Editing a nanobody against a Tetrasphaera VapC toxin

The target, a VapC family toxin of a type II toxin-antitoxin system from Tetrasphaera: MIIETSALVSILLDEPESVRLTRAVSTANRRWLSVANYVEASVVLQRRFGTARLADVDRLCTALQISIRSVTPRMGDLAVQAHVRYGQGSGHPAGLNFGDCFAYALAMDSGQPLLFVGRDFARTDVPAAAW

The starting nanobody: QVQLVESGGGLVQAGDSLRLSCAASGRTFDIGTMGWFRQAPGKERERVASILSIIDRTDYADSVKGRFTISRDNAKRTLYLQMNTLKPEDTAVYYCAAKSKGRWAYWGQGTQVTVSS

A model of the two together, with the target as the first chain:
């Protein structure tokens, strides 16, 4: 299971989907997060709360046993292809942003389903994790 | 559904300590947000403390920082509020609350705390 920024932020802010997302992650055999999405989630918290909540991403990864994964050159190629096909400005309704492309790349490279909130990834060919 | 039952309120003197308990039933205790609120006569209900259980992230109202401590016991499914160095202005009805779908949706009946001079 690939976790990405929208799922992490939903849990950390206790948004309506938080409990269901947490249970889905807890039952997965593998729990991977791209380092790009780790940075993105940390920046989201930093922008909203300053440095006071930066440790929360690390605490959540520890609590849910989420492994942070490096971005390889192959994943970089997959992320570029994702942006060409599904990216903002491509004409495609998915409208993936920069961070989304790395979550897509990790899911496609590993063959694992992606856990996400919202409609953007649902409009791509990425396998979706149930939640 | 979540049911919340507060206990441990009473009459104490300024400077005393008191521990409130909230027995919780339901499936969100271990991973959701719970909190303590209080309402003094003639005032709006205010948040005193909250905890996001999955990471034990606590937040406190400025008026209670350093004096009050929120904690939980998963095995007993109980939320606690340890109140130290109590002041007359802490006099209120204290409510346990739990979030659901982004809102403070579940409330206990409240427990009275009275702090005399």
């Amino acid at each position: 299971m690939i976790i990405e920024t929208s799922a992490l932020v939903s849990i950390l802010l206790d948004e309506p989907e938080s409990v269901r997302l947490t249970r889905a992650v807890s039952t997965a055999n593998r729990r991977w997060l791209s380092v790009a999405n780790y940075v993105e989630a940390s920046v989201v918290l930093q922008r909203r709360f300053g440095t006071a909540r930066l440790a929360d991403v690390d605490r959540l990864c520890t609590a849910l046993q989420i492994s942070i994964r490096s971005v390889t050159p192959r994943m970089g190629d997959l992320a570029v292809q994702a942006h060409v096909r599904y990216g903002q400005g491509s004409g495609h309704p998915a409208g993936l942003n920069f961070g989304d492309c790395f979550a897509y790349a990790l899911a496609m490279d590993s063959g694992q389903p992606l856990l996400f909130v919202g409609r953007d990834f649902a409009r791509t060919d990425v396998p979706a994790a149930a939640w | 559904q979540v049911q919340l039952v507060e206990s441990g309120g009473g009459l104490v003197q300024a400077g005393d300590s008191l521990r409130l308990s909230c027995a919780a039933s339901g499936r969100t205790f271990d991973i959701g947000t719970m909190g303590w609120f209080r309402q003094a006569p003639g005032k709006e209900r205010e948040r005193v403390a909250s905890i996001l259980s999955i990471i034990d992230r606590t937040d406190y109202a400025d008026s209670v920082k350093g004096r009050f401590t929120i904690s939980r016991d998963n095995a007993k499914r109980t939320l606690y509020l340890q109140m130290n160095t109590l002041k007359p202005e802490d006099t209120a009805v204290y409510y346990c609350a739990a979030k659901s779908k982004g809102r403070w949706a579940y409330w206990g009946q409240g427990t009275q705390v009275t702090v005399s001079s």

Residues are numbered sequentially along each chain, not by an antibody scheme. The site on the target combined a loop, Asp14 to Pro16, with helical surfaces bearing hydrophobic residues such as Leu12, Val19 and Leu60 and the charged Arg23, Arg53, Asp56 and Arg59. All structures and binding verdicts here were computed, not measured. Each mutant was built on and compared with the best design so far, called the reference. Edits always name nanobody residues.

The first mutant was p.Ile31Leu/p.Arg57Tyr. In CDR1, Ile31 had packed on the target's Val19 and Thr22, while Arg57 in CDR2 had formed a salt bridge with target Asp56 and lain against target Arg53, with Arg59 also near. The pair was predicted to be very harmful. No reliable pose emerged; losing the salt bridge was a plausible cause, but the edits could not be separated.

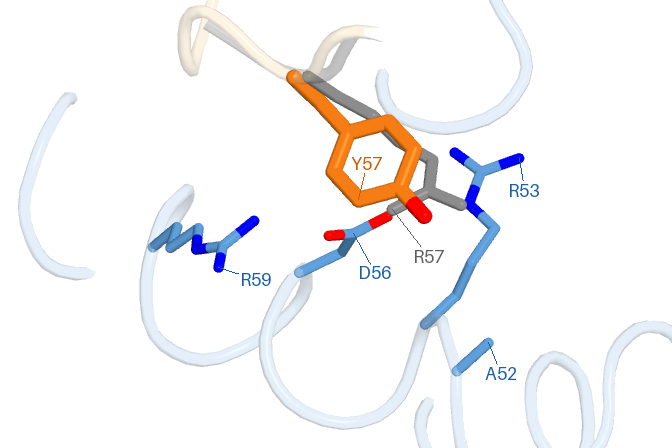
The p.Arg57Tyr edit, laid onto the earlier design's pose near target Arg53, Asp56 and Arg59, with the old side chain gray, the new one orange and target residues blue. These views use one predicted model apiece and draw its polar contacts as dashes; the description keeps to bonds found in a majority of the models.

In p.Ile31His/p.Lys101Phe, Ile31 was replaced along with CDR3's Lys101, which had rested on target Pro16. This was computed to be unfavorable. Phe101 still met Pro16 and nanobody Ile54 gained target Leu64, but His31 reached only Val19. Either the more polar histidine or the loss of lysine could have been responsible.

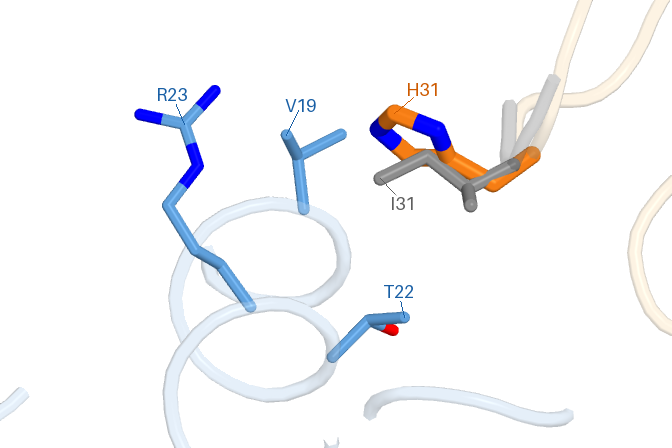
The p.Ile31His edit beside target Val19, Thr22 and Arg23.

The edit p.Thr33His changed a CDR1 residue that had hydrogen-bonded to target Asp14 through its backbone and side chain. It was predicted to be deleterious. Histidine packed on Asp14 and still bonded to it, but the backbone bond disappeared, as did the contact of nanobody Leu52 with target Leu12. The ring was probably too bulky for this spot.

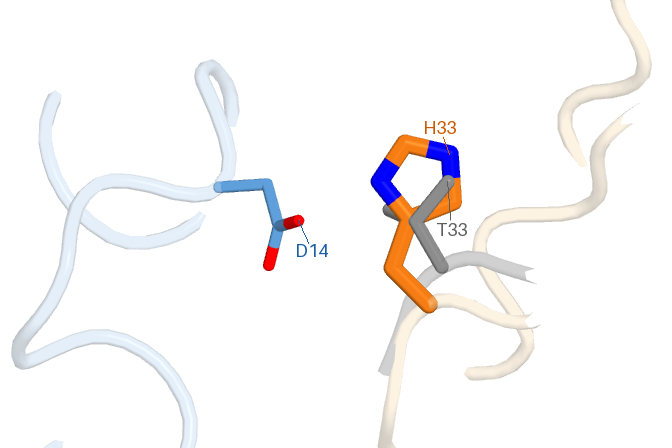
The p.Thr33His edit beside target Asp14.

Next came p.Leu52Ile/p.Arg57Ser in CDR2, where Leu52 had touched the target's Leu12 and Asp14 and Arg57 had paired with its Asp56. The mutant was predicted to be harmful. Ile52 no longer reached Leu12, and Ser57 offered Asp56 only an uncharged hydrogen bond. Either loss might have outweighed a new contact between nanobody Ile54 and target Leu64.

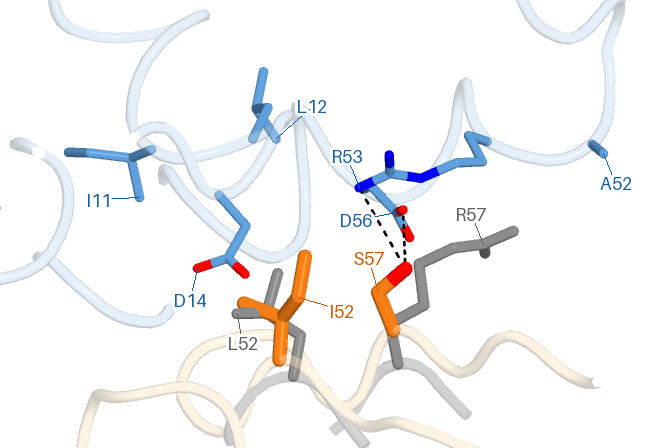
The p.Leu52Ile/p.Arg57Ser edits near target Leu12, Asp14, Arg53 and Asp56.

With p.Leu52Lys, the same leucine against target Leu12 and Asp14 was changed alone. The result was predicted to be neutral. Lys52 kept the Leu12 packing, formed a salt bridge with Asp14 and bonded to the backbone of target Ile11, and nearby packing grew. The cost of stripping water from a charged group may have cancelled these gains. The reference stayed unchanged.

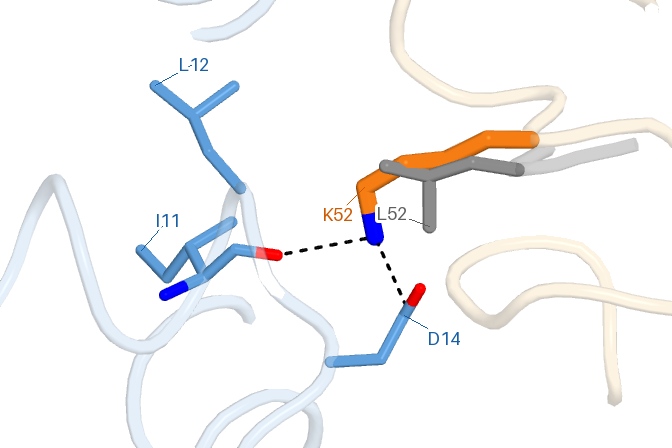
The p.Leu52Lys edit among target Ile11, Leu12 and Asp14.

The single edit p.Arg57Met removed the charge that had attracted target Asp56 while sitting close to the target's Arg53 and Arg59. It was computed to be strongly unfavorable, with no dependable pose. Methionine is long but cannot form a salt bridge, so arginine's polar end apparently mattered more than any repulsion from its neighbors.

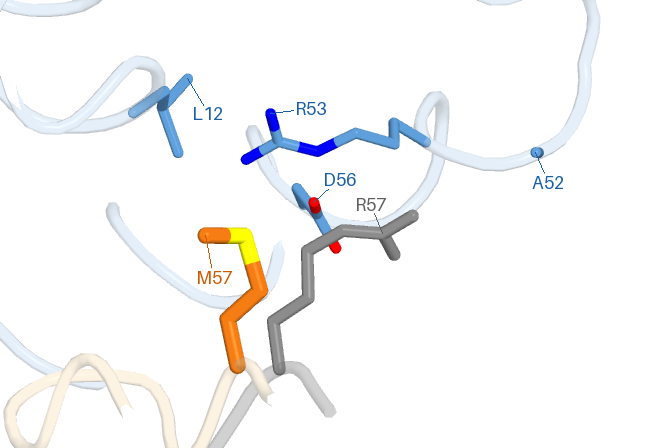
The p.Arg57Met edit near target Leu12, Arg53 and Asp56.

The mutant p.Thr33Ser/p.Arg103Lys altered the threonine bonded to target Asp14 and a CDR3 arginine with no lasting target contact. Predicted to be beneficial, it became the reference. Ser33 preserved the backbone and side-chain bonds to Asp14, and Lys103 made no steady contact, so the contacts did not explain the gain.

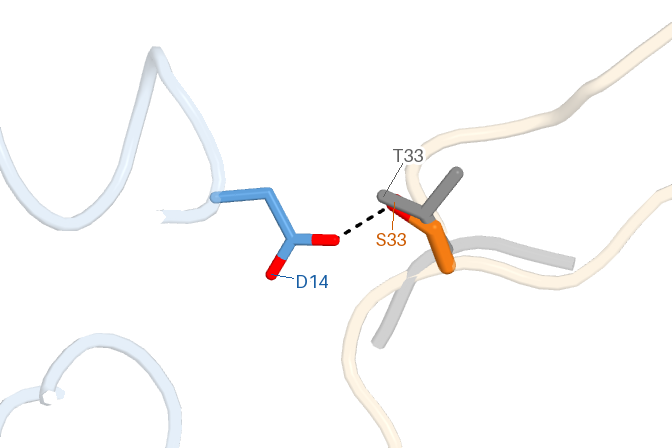
The p.Thr33Ser edit beside target Asp14.

In this reference Lys101 only grazed target Pro16, and p.Lys101Leu made it hydrophobic. The edit was predicted to be harmful. Leucine packed on Pro16, but nanobody Arg57 lost a hydrogen bond to the backbone of target Leu12 and drew near target Arg59. Lysine's charge may have suited the acidic loop preceding Pro16.

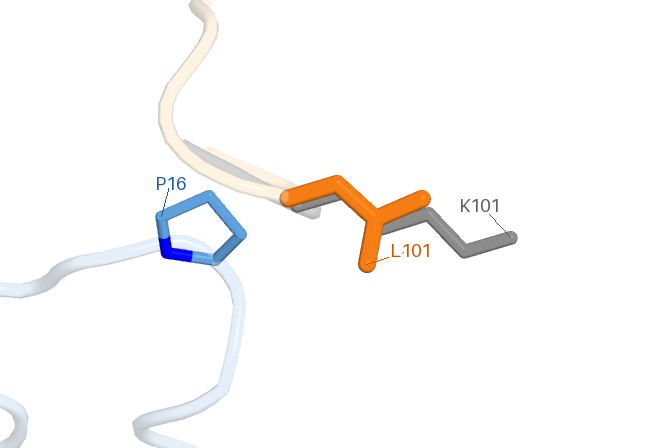
The p.Lys101Leu edit beside target Pro16.

The edit p.Ser53Phe enlarged a CDR2 residue that had no regular contact with the target. It was predicted to be helpful and was carried forward. Phe53 made no steady contact either, so any effect was presumably indirect, perhaps through the shape of the loop.

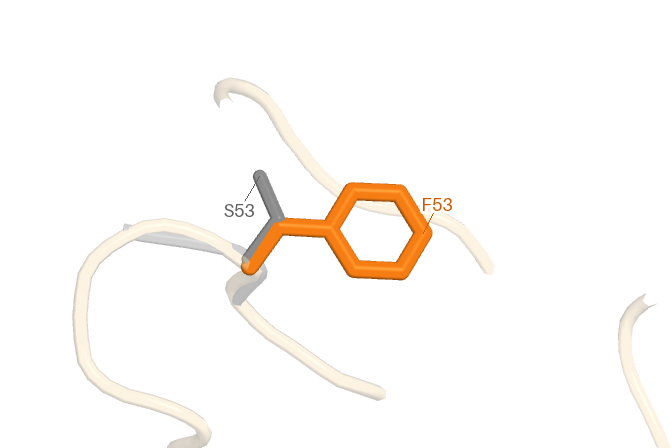
The p.Ser53Phe edit, with no target residue close enough to be drawn.

In p.Ile54Leu/p.Arg57Asp, the isoleucine had packed on the target's Leu60 and Ala63, and the arginine had bonded to its Asp56 and the backbone of its Ala52. The combination was predicted to be severely deleterious, and no trustworthy pose was found. An acid facing Asp56 would turn attraction into repulsion, although Leu54 may have contributed.

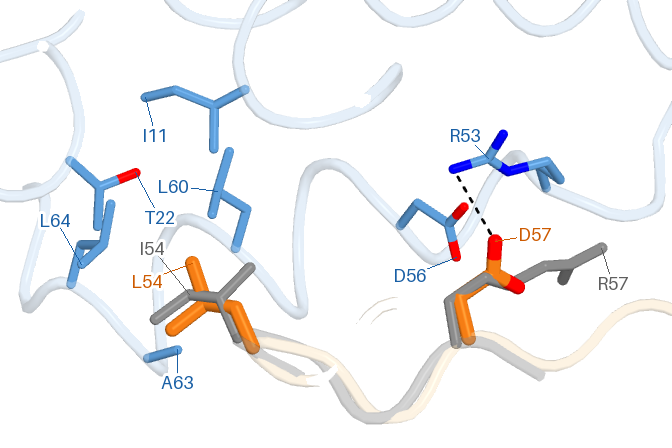
The p.Ile54Leu/p.Arg57Asp edits near target Arg53, Asp56, Leu60 and Ala63.

The triple mutant p.Ile31Arg/p.Ser33Asp/p.Lys101Ala replaced residues that had, respectively, packed on the target's Val19, Thr22 and Arg23, bonded to its Asp14, and brushed its Pro16. It was computed to be highly unfavorable and gave no convincing pose. Like charges may have clashed, Arg31 with Arg23 or Asp33 with Asp14, but no edit could be singled out.

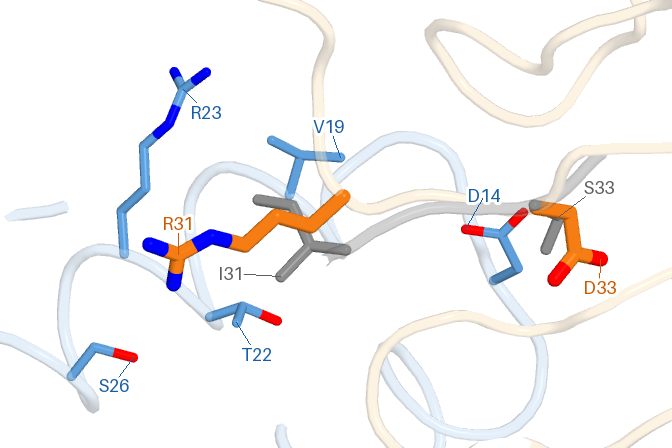
The p.Ile31Arg/p.Ser33Asp edits near target Asp14, Val19, Thr22 and Arg23.

The edit p.Lys101Leu returned, now alongside Phe53, with the lysine still just brushing target Pro16. It was again predicted to be harmful. Leucine also made only a glancing contact and nothing else changed, leaving lysine's charge as a possible explanation.

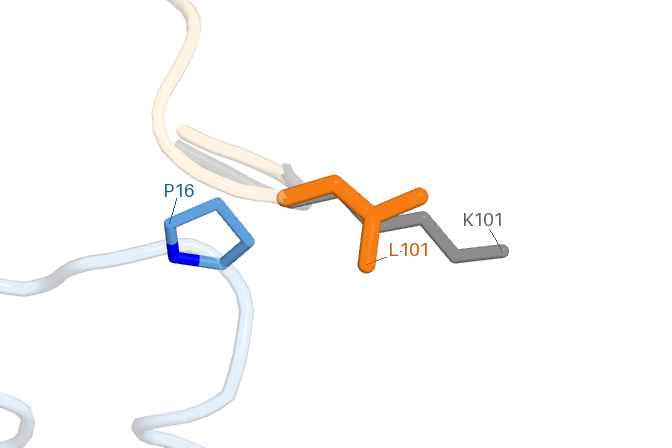
The p.Lys101Leu edit and target Pro16 in the Phe53 background.

In CDR3, p.Lys99Tyr replaced a lysine lying against target Asp14. This was predicted to be strongly deleterious. Tyrosine still packed there, and nanobody Asp30 gained a salt bridge with target Arg23. However, nanobody Ser33 lost its backbone bond to Asp14, and Ile31 left target Val19 and Thr22. A bulky, uncharged ring probably suited the acidic loop poorly and displaced CDR1.

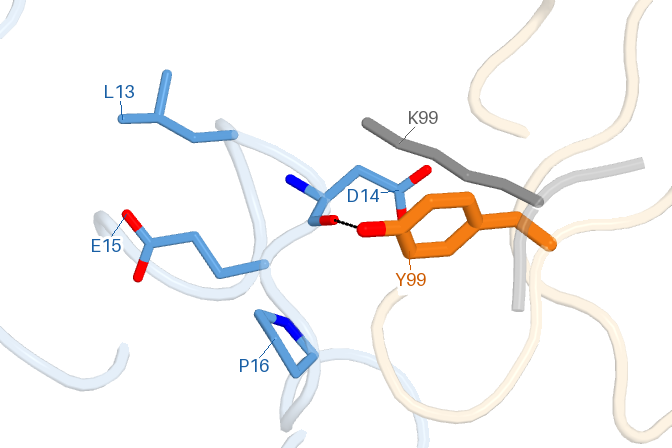
The p.Lys99Tyr edit beside target Leu13, Asp14, Glu15 and Pro16.

The reversion p.Ser33Thr restored the original residue where serine had bonded to target Asp14. It was predicted to be harmless but no improvement, so serine stayed. Thr33 kept only the side-chain bond. Nanobody Ile31 and Lys99 lost packing, while Phe29 gained a backbone bond to target Arg23 and Lys101 settled on target Pro16. Either small hydroxyl residue seemed to serve, so serine alone may not have explained the earlier gain.

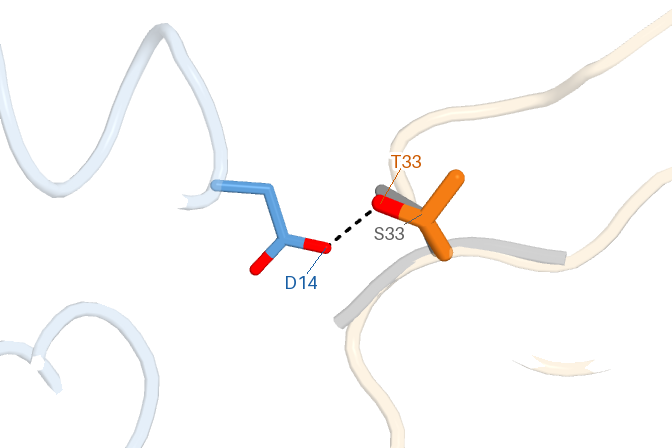
The p.Ser33Thr edit beside target Asp14.

In p.Phe29Glu/p.Gly32Arg/p.Ser100Tyr, only the glycine had met the target consistently, and just faintly, at Asp14. The set was computed to be favorable and became the reference. Arg32 packed on target Val19 despite the nearby positive Arg23, while Glu29 and Tyr100 made no steady contact. Nanobody Asp30 gained Val19 and a salt bridge with Arg23, and Ile55 reached target Leu12. Meanwhile Ile31 left Val19 and Thr22, and Leu52 left Asp14. A rearranged CDR1 may have fitted better, but credit could not be assigned to one edit.

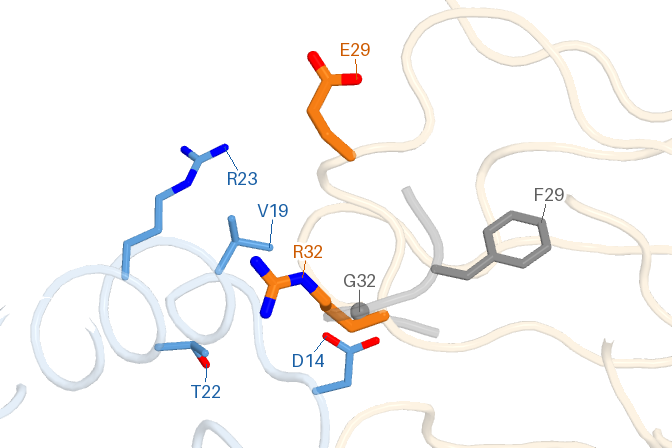
The p.Phe29Glu/p.Gly32Arg edits near target Asp14, Val19, Thr22 and Arg23.

The mutant p.Ser33Phe/p.Ile54Leu/p.Arg57Ser changed the serine bonded to target Asp14, the isoleucine against target Ile11, Leu60 and Leu64, and the arginine holding target Asp56 and the Leu12 backbone. It was predicted to be very harmful. Phe33 merely packed on Asp14, Leu54 traded Ile11 for Ala63, and Ser57 hydrogen-bonded to target Arg53 and Asp56. Nanobody Asp59 lost its salt bridge with Arg53, and Asp30 and Ile55 lost packing. Weakening several polar anchors together was the likely cause.

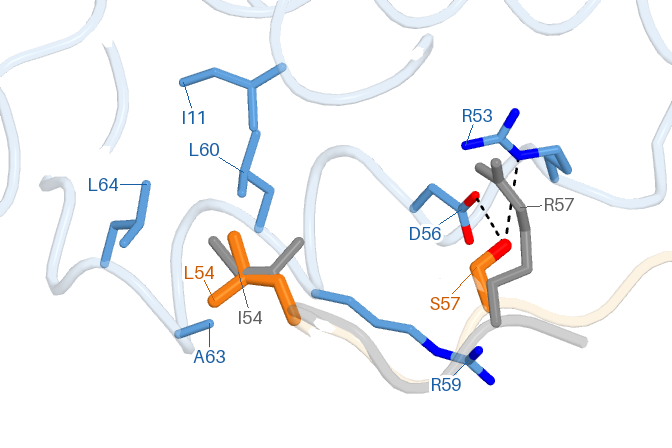
The p.Ile54Leu/p.Arg57Ser edits near target Ile11, Arg53, Asp56, Leu60 and Leu64.

The best design overall was p.Phe29Glu/p.Gly32Arg/p.Thr33Ser/p.Ser53Phe/p.Ser100Tyr/p.Arg103Lys, predicted to be far better than the start, with a confidently modelled interface.

Its sequence: QVQLVESGGGLVQAGDSLRLSCAASGRTEDIRSMGWFRQAPGKERERVASILFIIDRTDYADSVKGRFTISRDNAKRTLYLQMNTLKPEDTAVYYCAAKYKGKWAYWGQGTQVTVSS

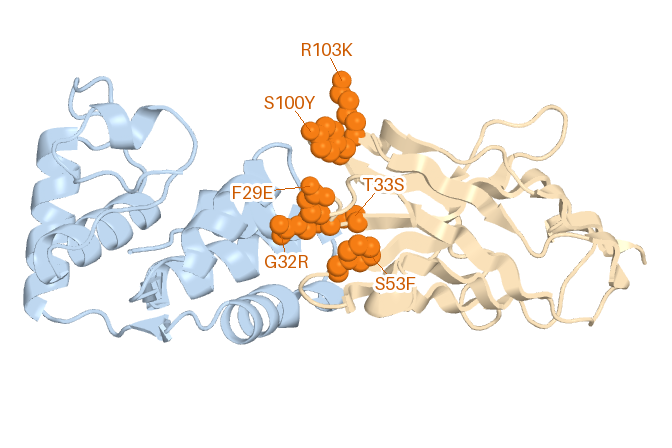
The final complex, with the target pale blue, the nanobody pale orange and side chains that differ from the start as orange spheres.

The predictions favored a binder anchored on the target's Asp14 and Asp56. Around Asp14 they preferred serine or threonine at nanobody position 33 and lysine at 99, with lysine also at 101 near target Pro16. Facing Asp56 they preferred Arg57, every replacement of which came in a poorer mutant, while nanobody Asp59 paired with target Arg53.

Between these anchors, the nanobody's aliphatic Leu52, Ile54 and Ile55 covered the target's Ile11, Leu12, Leu60 and Leu64, with lysine tolerated at 52. Nanobody Asp30 and Arg32 covered target Val19, and Asp30 paired with target Arg23. Phe53 was favored without steady contact, whereas Glu29, Arg32, Tyr100 and Lys103 were supported only in combinations.

The predictions argued against rings at nanobody positions 33 and 99, hydrophobic replacements at 101, removing the charge at 57 and, less certainly, placing acids opposite the target's Asp14 or Asp56.